# Changes to an antibody Fv modelled against a cyanobacterial copper chaperone

The target is a copper chaperone from Cyanobacteriota: MSLKINVPTLADSKEAQKLTDAIATVDPTAKVEVDIESKTVTIDSSDSGKPVASEESIKQAISATGHSIKE

Starting Fv, with heavy (HC) and light (LC) chains each numbered sequentially: VH: EVQLVESGGGLVQPGGSLRLSCAASGFTFSENIMHWVRQAPGKGLEWVGWIFALLGFTDYADSVKGRFTISADTSKNTAYLQMNSLRAEDTAVYYCARNYNNGLYWGQGTLVTVSS VL: DIQMTQSPSSLSASVGDRVTITCRASQDIYDLLAWYQQKPGKAPKLLIYSASNLASGVPSRFSGSGSGTDFTLTISSLQPEDFATYYCQQLLSMRTTFGQGTKVEIK

Computed backbone of the complex, before any changes:
């Protein structure tokens, strides 16, 4: 699964790491790429046979780190 | 069908404690931020705090921080609001609400009265 | 925190009237605004999400518009069951905040 999320409150690498850590906790198979300049987070979940966190769960995890999501 | 049912409200003296429950059904509780929102008699809506049970994250309004604690039991699909050191200004109907798709979906509320 | 200011605080209207309620955010919240209806003794009910999308089961006489800092809820032809208090809410931050409410009363 590939998911691209706009996170307009994303400001720096410290916040990018915080997002990455939260997403990894929710979905340990996720590969997270953060583009601070464009304010986007790209999540690719592995097809390793393990359950993958839902899109909603990932979005709510990002919100729980204190960031906002824009469609 | 999605349902939220608050319980545990009642009369309590200032300085007392009370625990509210929010029983959820029809969705995966732990994957949604759950809010507590209160409304004093005749007043507007005031956010109290939230929990994201999957990560164990919480946050609180300044007015209740240090006195209120939000927790969850994911095996029961239930969130809790532990209220300590209660004051008269904590008197309100307390709602739990599911954060979903950029909106809140509310339970029926439970009344907490803090009075001597 | 983000402050939400509703206008007016109350209004009187007749059945059939067009009613407009405004909400202003203290900063850009994009379209991350919701509207709720609350009748006495009842929980708030979601009317509009993401500024302009009708929630399930909400009559089409309700509509929302705006983005950024200025938002409007419109009831095109007020019905007897629409006399209630209306709240806006920002969801940009999970430290969510509400407007103070607008009471719509029968004239």
């Amino acid at each position: 699964m590939s998911l691209k999320i706009n996170v307009p409150t994303l400001a720096d690498s410290k916040e990018a790491q915080k997002l990455t850590d939260a997403i990894a906790t929710v979905d340990p198979t996720a590969k997270v790429e953060v583009d601070i300049e464009s304010k986007t987070v790209t999540i690719d979940s592995s097809d390793s046979g393990k359950p993958v966190a839902s899109e909603e769960s990932i979005k709510q995890a990002i919100s729980a780190t204190g960031h906002s999501i824009k469609e | 069908e999605v349902q939220l049912v608050e319980s545990g409200g009642g009369l309590v003296q200032p300085g007392g404690s009370l625990r509210l429950s929010c029983a959820a059904s029809g969705f995966t509780f732990s994957e949604n931020i759950m809010h507590w929102v209160r409304q004093a008699p005749g007043k507007g809506l005031e956010w109290v705090g939230w929990i994201f049970a999957l990560l164990g994250f919480t946050d609180y309004a300044d007015s209740v921080k240090g006195r209120f604690t939000i927790s969850a039991d994911t095996s029961k699909n239930t969130a809790y609001l532990q209220m300590n050191s209660l004051r008269a200004e904590d008197t309100a109907v307390y709602y739990c609400a599911r954060n979903y798709n950029n909106g809140l979906y509310w339970g029926q509320g439970t009344l907490v009265t803090v009075s001597s | 925190d983000i402050q939400m200011t509703q206008s007016p605080s109350s209004l009187s209207a007749s059945v059939g009237d067009r009613v407009t309620i405004t909400c202003r955010a203290s900063q850009d919240i994009y379209d991350l605004l919701a509207w709720y209806q609350q009748k006495p003794g009842k929980a708030p009910k979601l009317l509009i999400y993401s500024a302009s999308n009708l929630a399930s089961g909400v009559p089409s006489r309700f509509s929302g518009s705006g983005s950024g800092t200025d938002f409007t809820l419109t009831i095109s032809s007020l019905q007897p069951e629409d006399f209630a208090t209306y709240y806006c809410q920002q969801l940009l931050s999970m430290r969510t905040t509400f407007g103070q409410g607008t009471k719509v009363e029968i004239k």

All structures and binding effects here are computed rather than measured, and the predictions may be mistaken.

## 1. HC Leu54→Gly

HC Leu54→Gly, in CDR-H2, is predicted to weaken binding greatly relative to the starting design. The leucine rests against Val26 on a target helix, whereas the glycine variant cannot be placed reliably on the target. Glycine removes the nonpolar side chain and frees the backbone, and either effect could account for the loss. The starting sequence remains the working design.

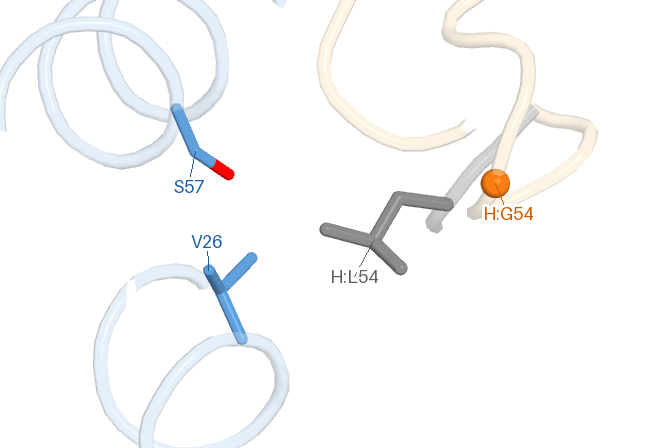
HC Leu54→Gly is overlaid on the earlier design's pose, with the old side chain in gray, the new residue in orange and target Val26 and Ser57 in blue. Each close-up shows one of several predicted models, with close polar atoms joined by dashes; the text goes by what most predictions agree on, which may be fewer bonds.

## 2. HC Leu55→Gln

The variant carrying HC Leu55→Gln underperforms the working design by a wide margin in silico. This CDR-H2 leucine covers a largely nonpolar patch formed by target Thr25, Val26 and Ala61. With glutamine, no dependable binding mode emerges, plausibly because the patch offers an amide little in exchange for the water it must shed. Leucine stays.

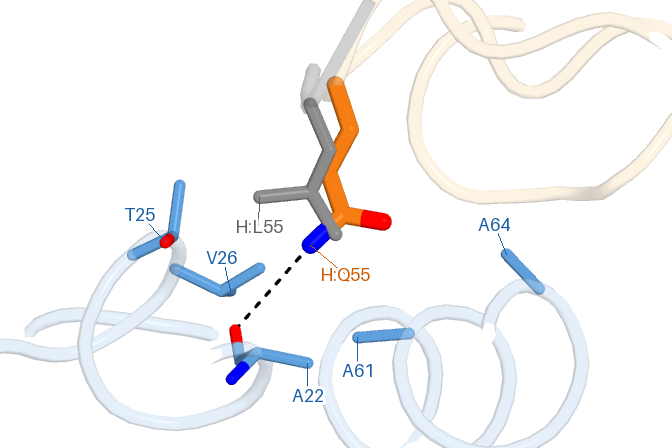
HC Leu55→Gln is shown with target Ala22, Thr25, Val26, Ala61 and Ala64.

## 3. HC Trp50→Val

HC Trp50→Val, also in CDR-H2, is expected to hurt binding severely. Tryptophan lies against the helical target residue Ala64, and after the change the arrangement of the complex becomes uncertain. Valine is hydrophobic but much smaller, which suggests that the position needs the reach and breadth of the indole ring. The change is dropped.

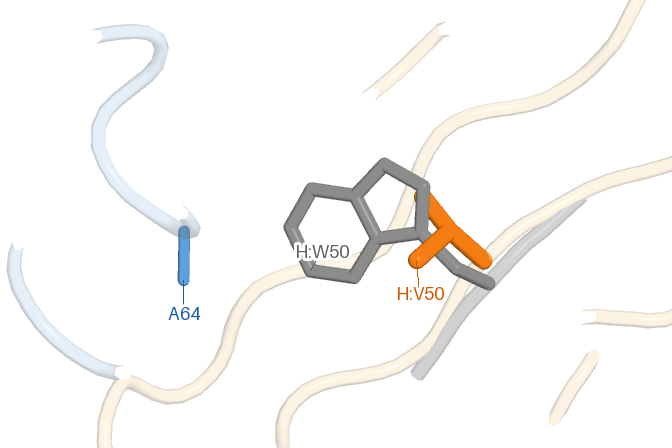
HC Trp50→Val is superimposed on the earlier design's pose beside target Ala64.

## 4. HC Trp50→Thr and HC Tyr100→Gln

Together, HC Trp50→Thr and HC Tyr100→Gln are predicted to weaken binding sharply. In the working design the tryptophan meets target Ala64 and the CDR-H3 tyrosine meets target Glu56; the variant has no trustworthy placement. Exchanging two aromatic rings for smaller polar groups probably removes packing surface, although the cost cannot be divided between them. Neither is kept.

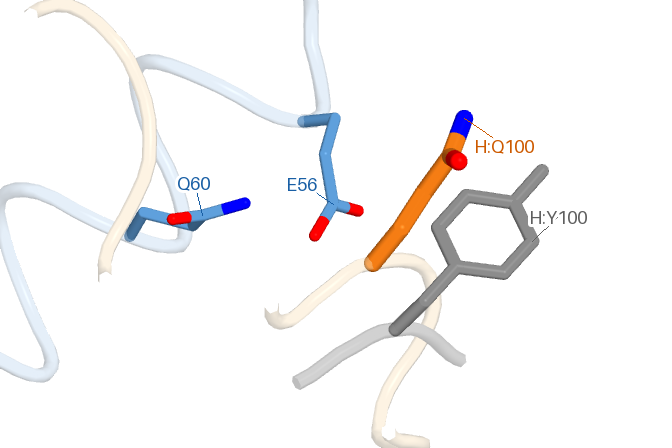
HC Tyr100→Gln appears with target Glu56 and Gln60.

## 5. HC Leu55→His

With HC Leu55→His, the design underperforms heavily in silico. The leucine's contacts with target Thr25, Val26 and Ala61 give way to a complex too uncertain to interpret. Histidine and glutamine differ in shape but are both more polar than leucine, so their similar outcomes point to a need for a nonpolar side chain here. The working design is unchanged.

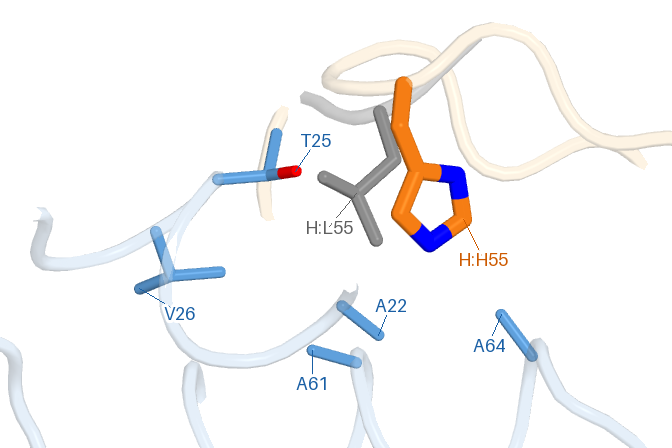
HC Leu55→His is drawn among target Ala22, Thr25, Val26, Ala61 and Ala64.

## 6. HC Ile33→Arg and LC Leu32→Ile

Pairing HC Ile33→Arg with LC Leu32→Ile is expected to hurt greatly. HC Ile33, in CDR-H1, forms a backbone hydrogen bond to target Gln60 and fits against Gln60, Ser63 and Ala64. LC Leu32, in CDR-L1, only grazes target Ile69. The variant does not settle into a reliable pose. A long, charged arginine may fit poorly against the helix, but the LC change could also contribute. Both are discarded.

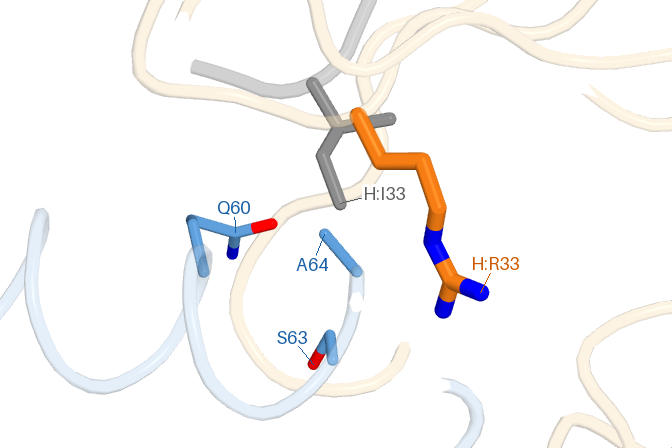
HC Ile33→Arg is shown beside target Gln60, Ser63 and Ala64.

## 7. HC Asn102→Leu

HC Asn102→Leu, in CDR-H3, leaves predicted binding about the same. The asparagine brushes target Glu71, and the leucine makes similarly faint contact with target Ile69. Neither side chain engages closely in these models, which may explain why exchanging a polar group for a nonpolar one matters little. Asparagine is retained.

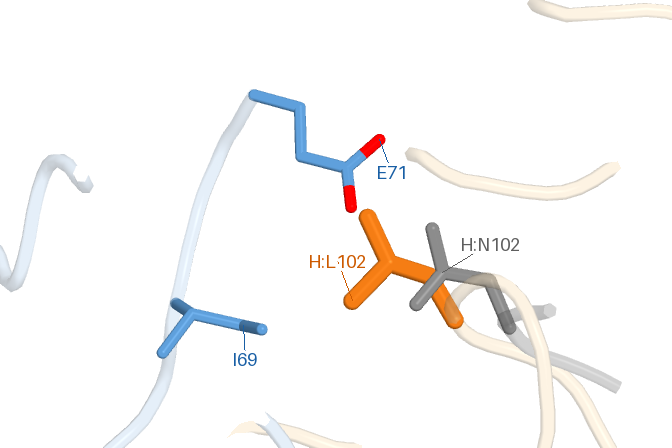
HC Asn102→Leu is drawn with target Ile69 and Glu71.

## 8. HC Asn32→Tyr and HC Gly103→Ala

The variant combining HC Asn32→Tyr and HC Gly103→Ala outperforms the working design in silico. In CDR-H1, the asparagine scarcely reaches target Glu56 and Gln60, while the tyrosine packs against both. HC residue 103, in CDR-H3, has no persistent target contact before or after. Elsewhere, HC Leu55 gains contact with target Ala22.

The ring plausibly provides a broad surface for the methylene groups of target Glu56 and Gln60, and alanine might stiffen CDR-H3, but their contributions are not separated. Both changes enter the working design.

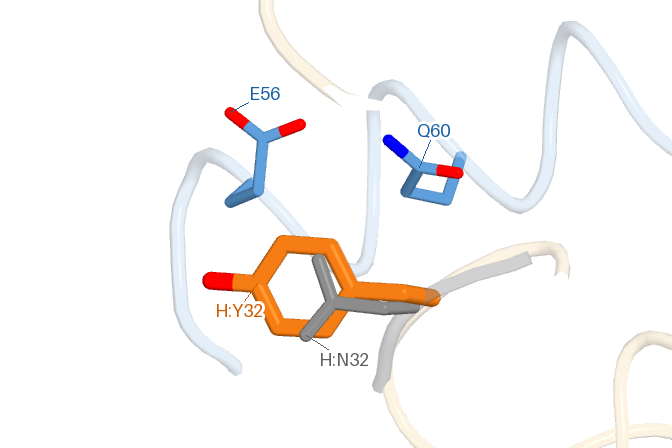
HC Asn32→Tyr is shown with target Glu56 and Gln60.

## 9. LC Leu32→Phe

LC Leu32→Phe performs on a par with the working design in silico. Leucine only skims target Ser68 and Ile69, whereas phenylalanine lies against the target loop residues Pro8, Ser68, Ile69 and Lys70. LC Asp31 also gains a salt bridge to target Lys70. However, LC Tyr30 loses its packing against that lysine, and LC Leu92 its packing against target Ser68. The gains and losses may cancel, and the change is not adopted.

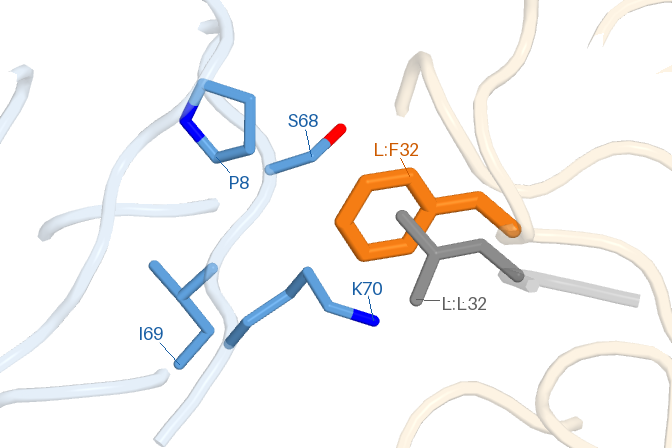
LC Leu32→Phe appears among target Pro8, Ser68, Ile69 and Lys70.

## 10. LC Leu92→Thr

LC Leu92→Thr, in CDR-L3, is expected neither to help nor to hurt appreciably. Threonine preserves the backbone hydrogen bond to target Ser68 but gives up the leucine's packing against that residue. This suggests that the packing contributes little, while the main-chain bond is available with either side chain. The working design keeps leucine.

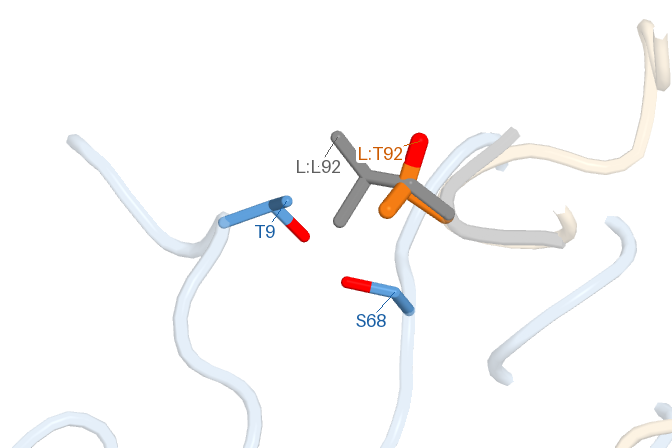
LC Leu92→Thr is shown beside target Thr9 and Ser68.

## 11. HC Tyr32→Asn and HC Ile33→Thr

A large weakening of binding is predicted for HC Tyr32→Asn together with HC Ile33→Thr. Beforehand, the tyrosine covers target Glu56 and Gln60, and the isoleucine contacts target Ser63 and Ala64 while forming a backbone hydrogen bond to Gln60. Afterwards, the Fv's position on the target is unresolved. Two smaller, more polar residues probably leave CDR-H1 with too little packing against the helix, though neither change is tested alone. Both are set aside.

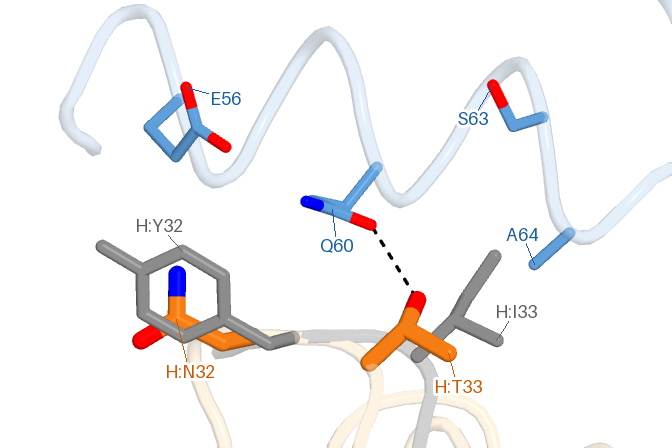
HC Ile33→Thr and HC Tyr32→Asn are drawn with target Glu56, Gln60, Ser63 and Ala64.

## 12. HC Asn99→Tyr

HC Asn99→Tyr, in CDR-H3, is predicted to strengthen binding. Tyrosine keeps the backbone hydrogen bond to target Gln60 but lacks the additional hydrogen bond that asparagine makes to it. Packing is also lost between LC Tyr30 and target Lys70, and between LC Leu92 and target Ser68. These contact changes are all losses and do not explain the improvement. HC Tyr99 is carried forward.

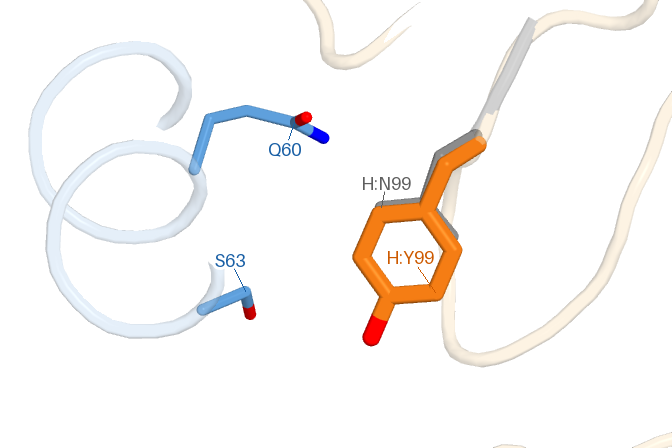
HC Asn99→Tyr is shown with target Gln60 and Ser63.

## 13. HC Phe57→His and LC Leu32→Pro

With HC Phe57→His and LC Leu32→Pro, the variant underperforms in silico. The CDR-H2 phenylalanine rests on target Ala64, while histidine finds no lasting contact. The LC leucine lightly touches target Ser68 and Ile69, and proline grazes only Ser68. LC Leu92 also loses its backbone hydrogen bond to that serine. Reduced nonpolar cover on the helix, a proline-induced shift in the LC loops, or both could be responsible. Neither change is retained.

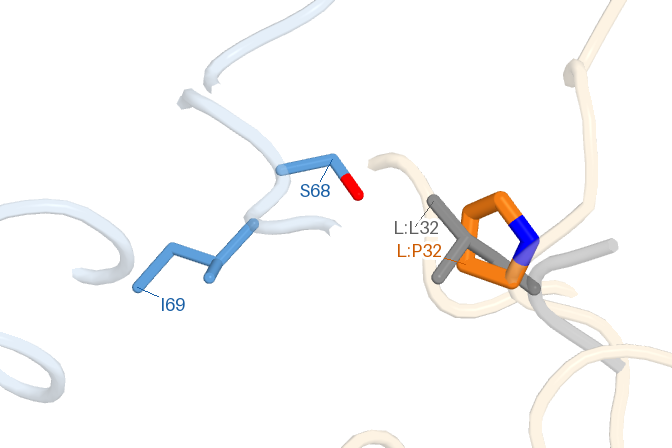
LC Leu32→Pro appears beside target Ser68 and Ile69.

## 14. HC Trp50→Phe

HC Trp50→Phe is expected to hurt binding greatly. Phenylalanine does not maintain the tryptophan's contact with target Ala64, and HC Glu31 loses its packing against target Ser57. Aromatic character alone thus appears insufficient. Phenylalanine, valine and threonine are all smaller than tryptophan, consistent with a need for the full indole to reach the helix, although threonine is seen only alongside another change. Tryptophan stays.

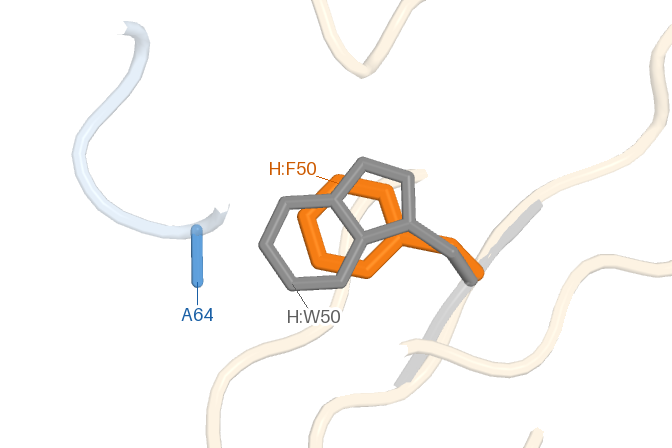
HC Trp50→Phe is drawn with target Ala64.

## 15. HC Leu54→Tyr

The prediction for HC Leu54→Tyr is weaker binding. Tyrosine still packs against target Val26 and adds a hydrogen bond to its backbone, but the contact between HC Glu31 and target Ser57 disappears. The larger ring may disturb the surrounding fit by more than the new bond repays. Taken with the glycine variant, this suggests a preference for a medium-sized nonpolar side chain, and leucine remains.

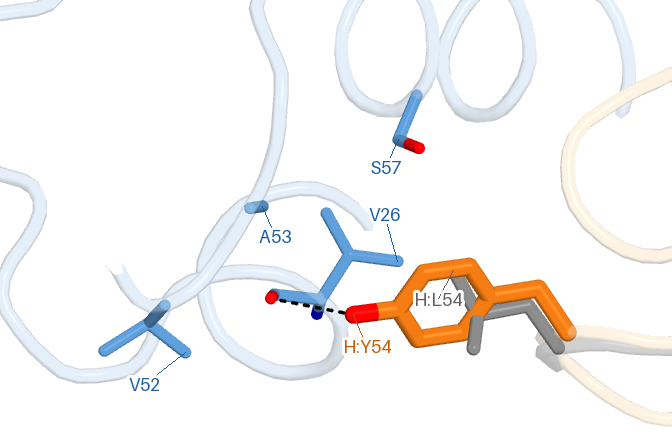
HC Leu54→Tyr is shown among target Val26, Val52, Ala53 and Ser57.

## 16. LC Leu32→Phe

LC Leu32→Phe, now made in a design containing HC Tyr99, is expected to help binding. As in variant 9, marginal contact with target Ser68 and Ile69 becomes packing against Pro8, Ser68, Ile69 and Lys70, and LC Asp31 forms a salt bridge with target Lys70.

The LC Tyr30 and LC Leu92 contacts forfeited in variant 9 have been absent since variant 12, so the same gains plausibly now come without that cost. A change's value can therefore depend on the rest of the design. LC Phe32 joins the working design.

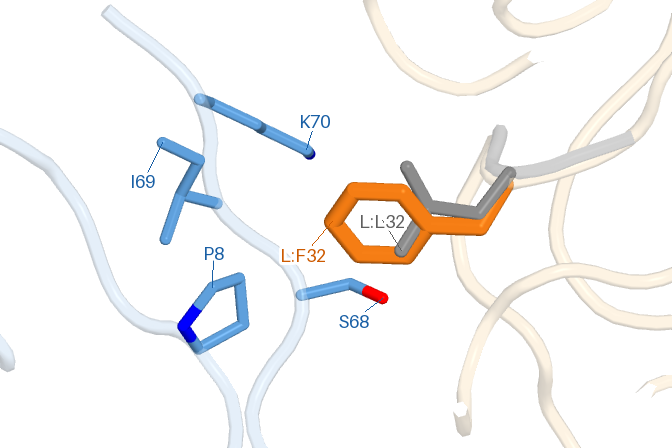
LC Leu32→Phe is drawn with target Pro8, Ser68, Ile69 and Lys70.

## 17. HC Tyr100→Ala and LC Tyr30→Leu

Predicted binding is essentially unchanged by HC Tyr100→Ala with LC Tyr30→Leu. The HC tyrosine's packing against target Glu56 gives way to a glancing contact between alanine and target Gln60. In CDR-L1, leucine rests on target Pro8 just as tyrosine does. Neither ring seems essential in this setting, although opposing effects could be hidden within the pair. Both tyrosines are kept.

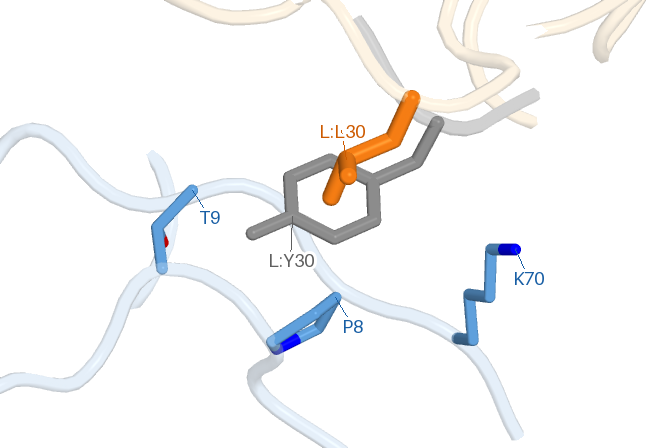
LC Tyr30→Leu appears with target Pro8, Thr9 and Lys70.

## 18. HC Phe52→Tyr

The variant with HC Phe52→Tyr, in CDR-H2, roughly matches the working design in silico. Both rings lie against target Gln60, Ala61 and Ala64, and tyrosine adds a hydrogen bond to the backbone of target Ser57. That bond may only offset the cost of removing water from the hydroxyl group. Phenylalanine is retained.

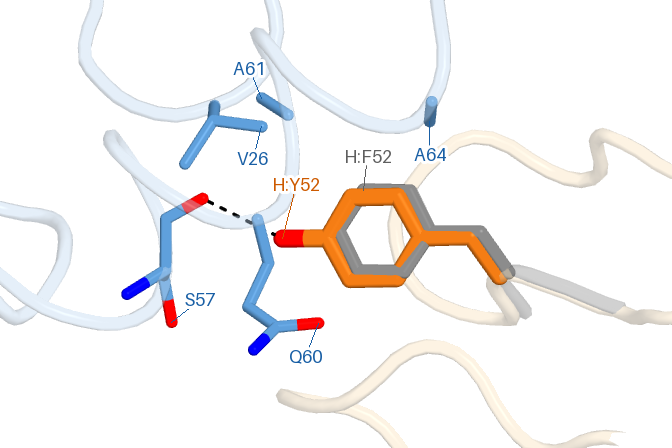
HC Phe52→Tyr is shown among target Val26, Ser57, Gln60, Ala61 and Ala64.

## Final design

The best design overall is variant 16: VH: EVQLVESGGGLVQPGGSLRLSCAASGFTFSEYIMHWVRQAPGKGLEWVGWIFALLGFTDYADSVKGRFTISADTSKNTAYLQMNSLRAEDTAVYYCARYYNNALYWGQGTLVTVSS VL: DIQMTQSPSSLSASVGDRVTITCRASQDIYDFLAWYQQKPGKAPKLLIYSASNLASGVPSRFSGSGSGTDFTLTISSLQPEDFATYYCQQLLSMRTTFGQGTKVEIK

It carries HC Asn32→Tyr, HC Asn99→Tyr, HC Gly103→Ala and LC Leu32→Phe. It far outperforms the starting design in silico, and its interface is predicted with confidence.

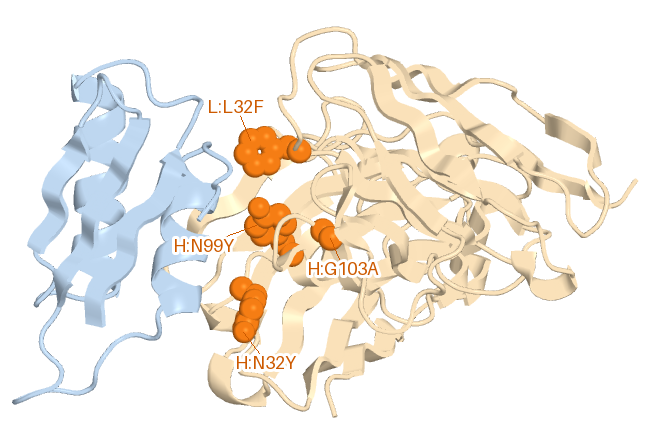
The whole final complex is shown with the target in pale blue, the binder in pale orange and the side chains that differ from the start as orange spheres.

## What the predictions favor for this target

The predictions favor close nonpolar packing over the target's helices, especially around Val26, Ala61 and Ala64. CDR-H2 supplies much of it, with a full-sized tryptophan at HC 50, leucines at HC 54 and HC 55, and either phenylalanine or tyrosine at HC 52. Nonpolar HC Ile33 and HC Phe57 extend this surface, and aromatic HC Tyr32 covers target Glu56 and Gln60, although the evidence for these three comes from paired changes. HC Ile33 and HC Tyr99 both make backbone hydrogen bonds to target Gln60; the preference for tyrosine at HC 99 remains unexplained.

Against the target's loops, the favored arrangement has phenylalanine at LC 32, in combination with HC Tyr99, and acidic LC Asp31 paired with target Lys70. LC Leu91 and LC Leu92 hold target Ser68 through backbone hydrogen bonds. There appears to be more freedom in the side chains at LC 92 and HC 102 and, when changed together, at HC 100 and LC 30.

The changes to avoid are smaller residues at HC 50, polar residues at HC 55, and glycine or tyrosine at HC 54. Charged or polar replacements for HC Ile33, histidine at HC 57 and proline at LC 32 also warrant caution. An added hydrogen bond brings no predicted gain at HC 52 or HC 54, so preserving the fit of the nonpolar surface takes priority over adding polar contacts.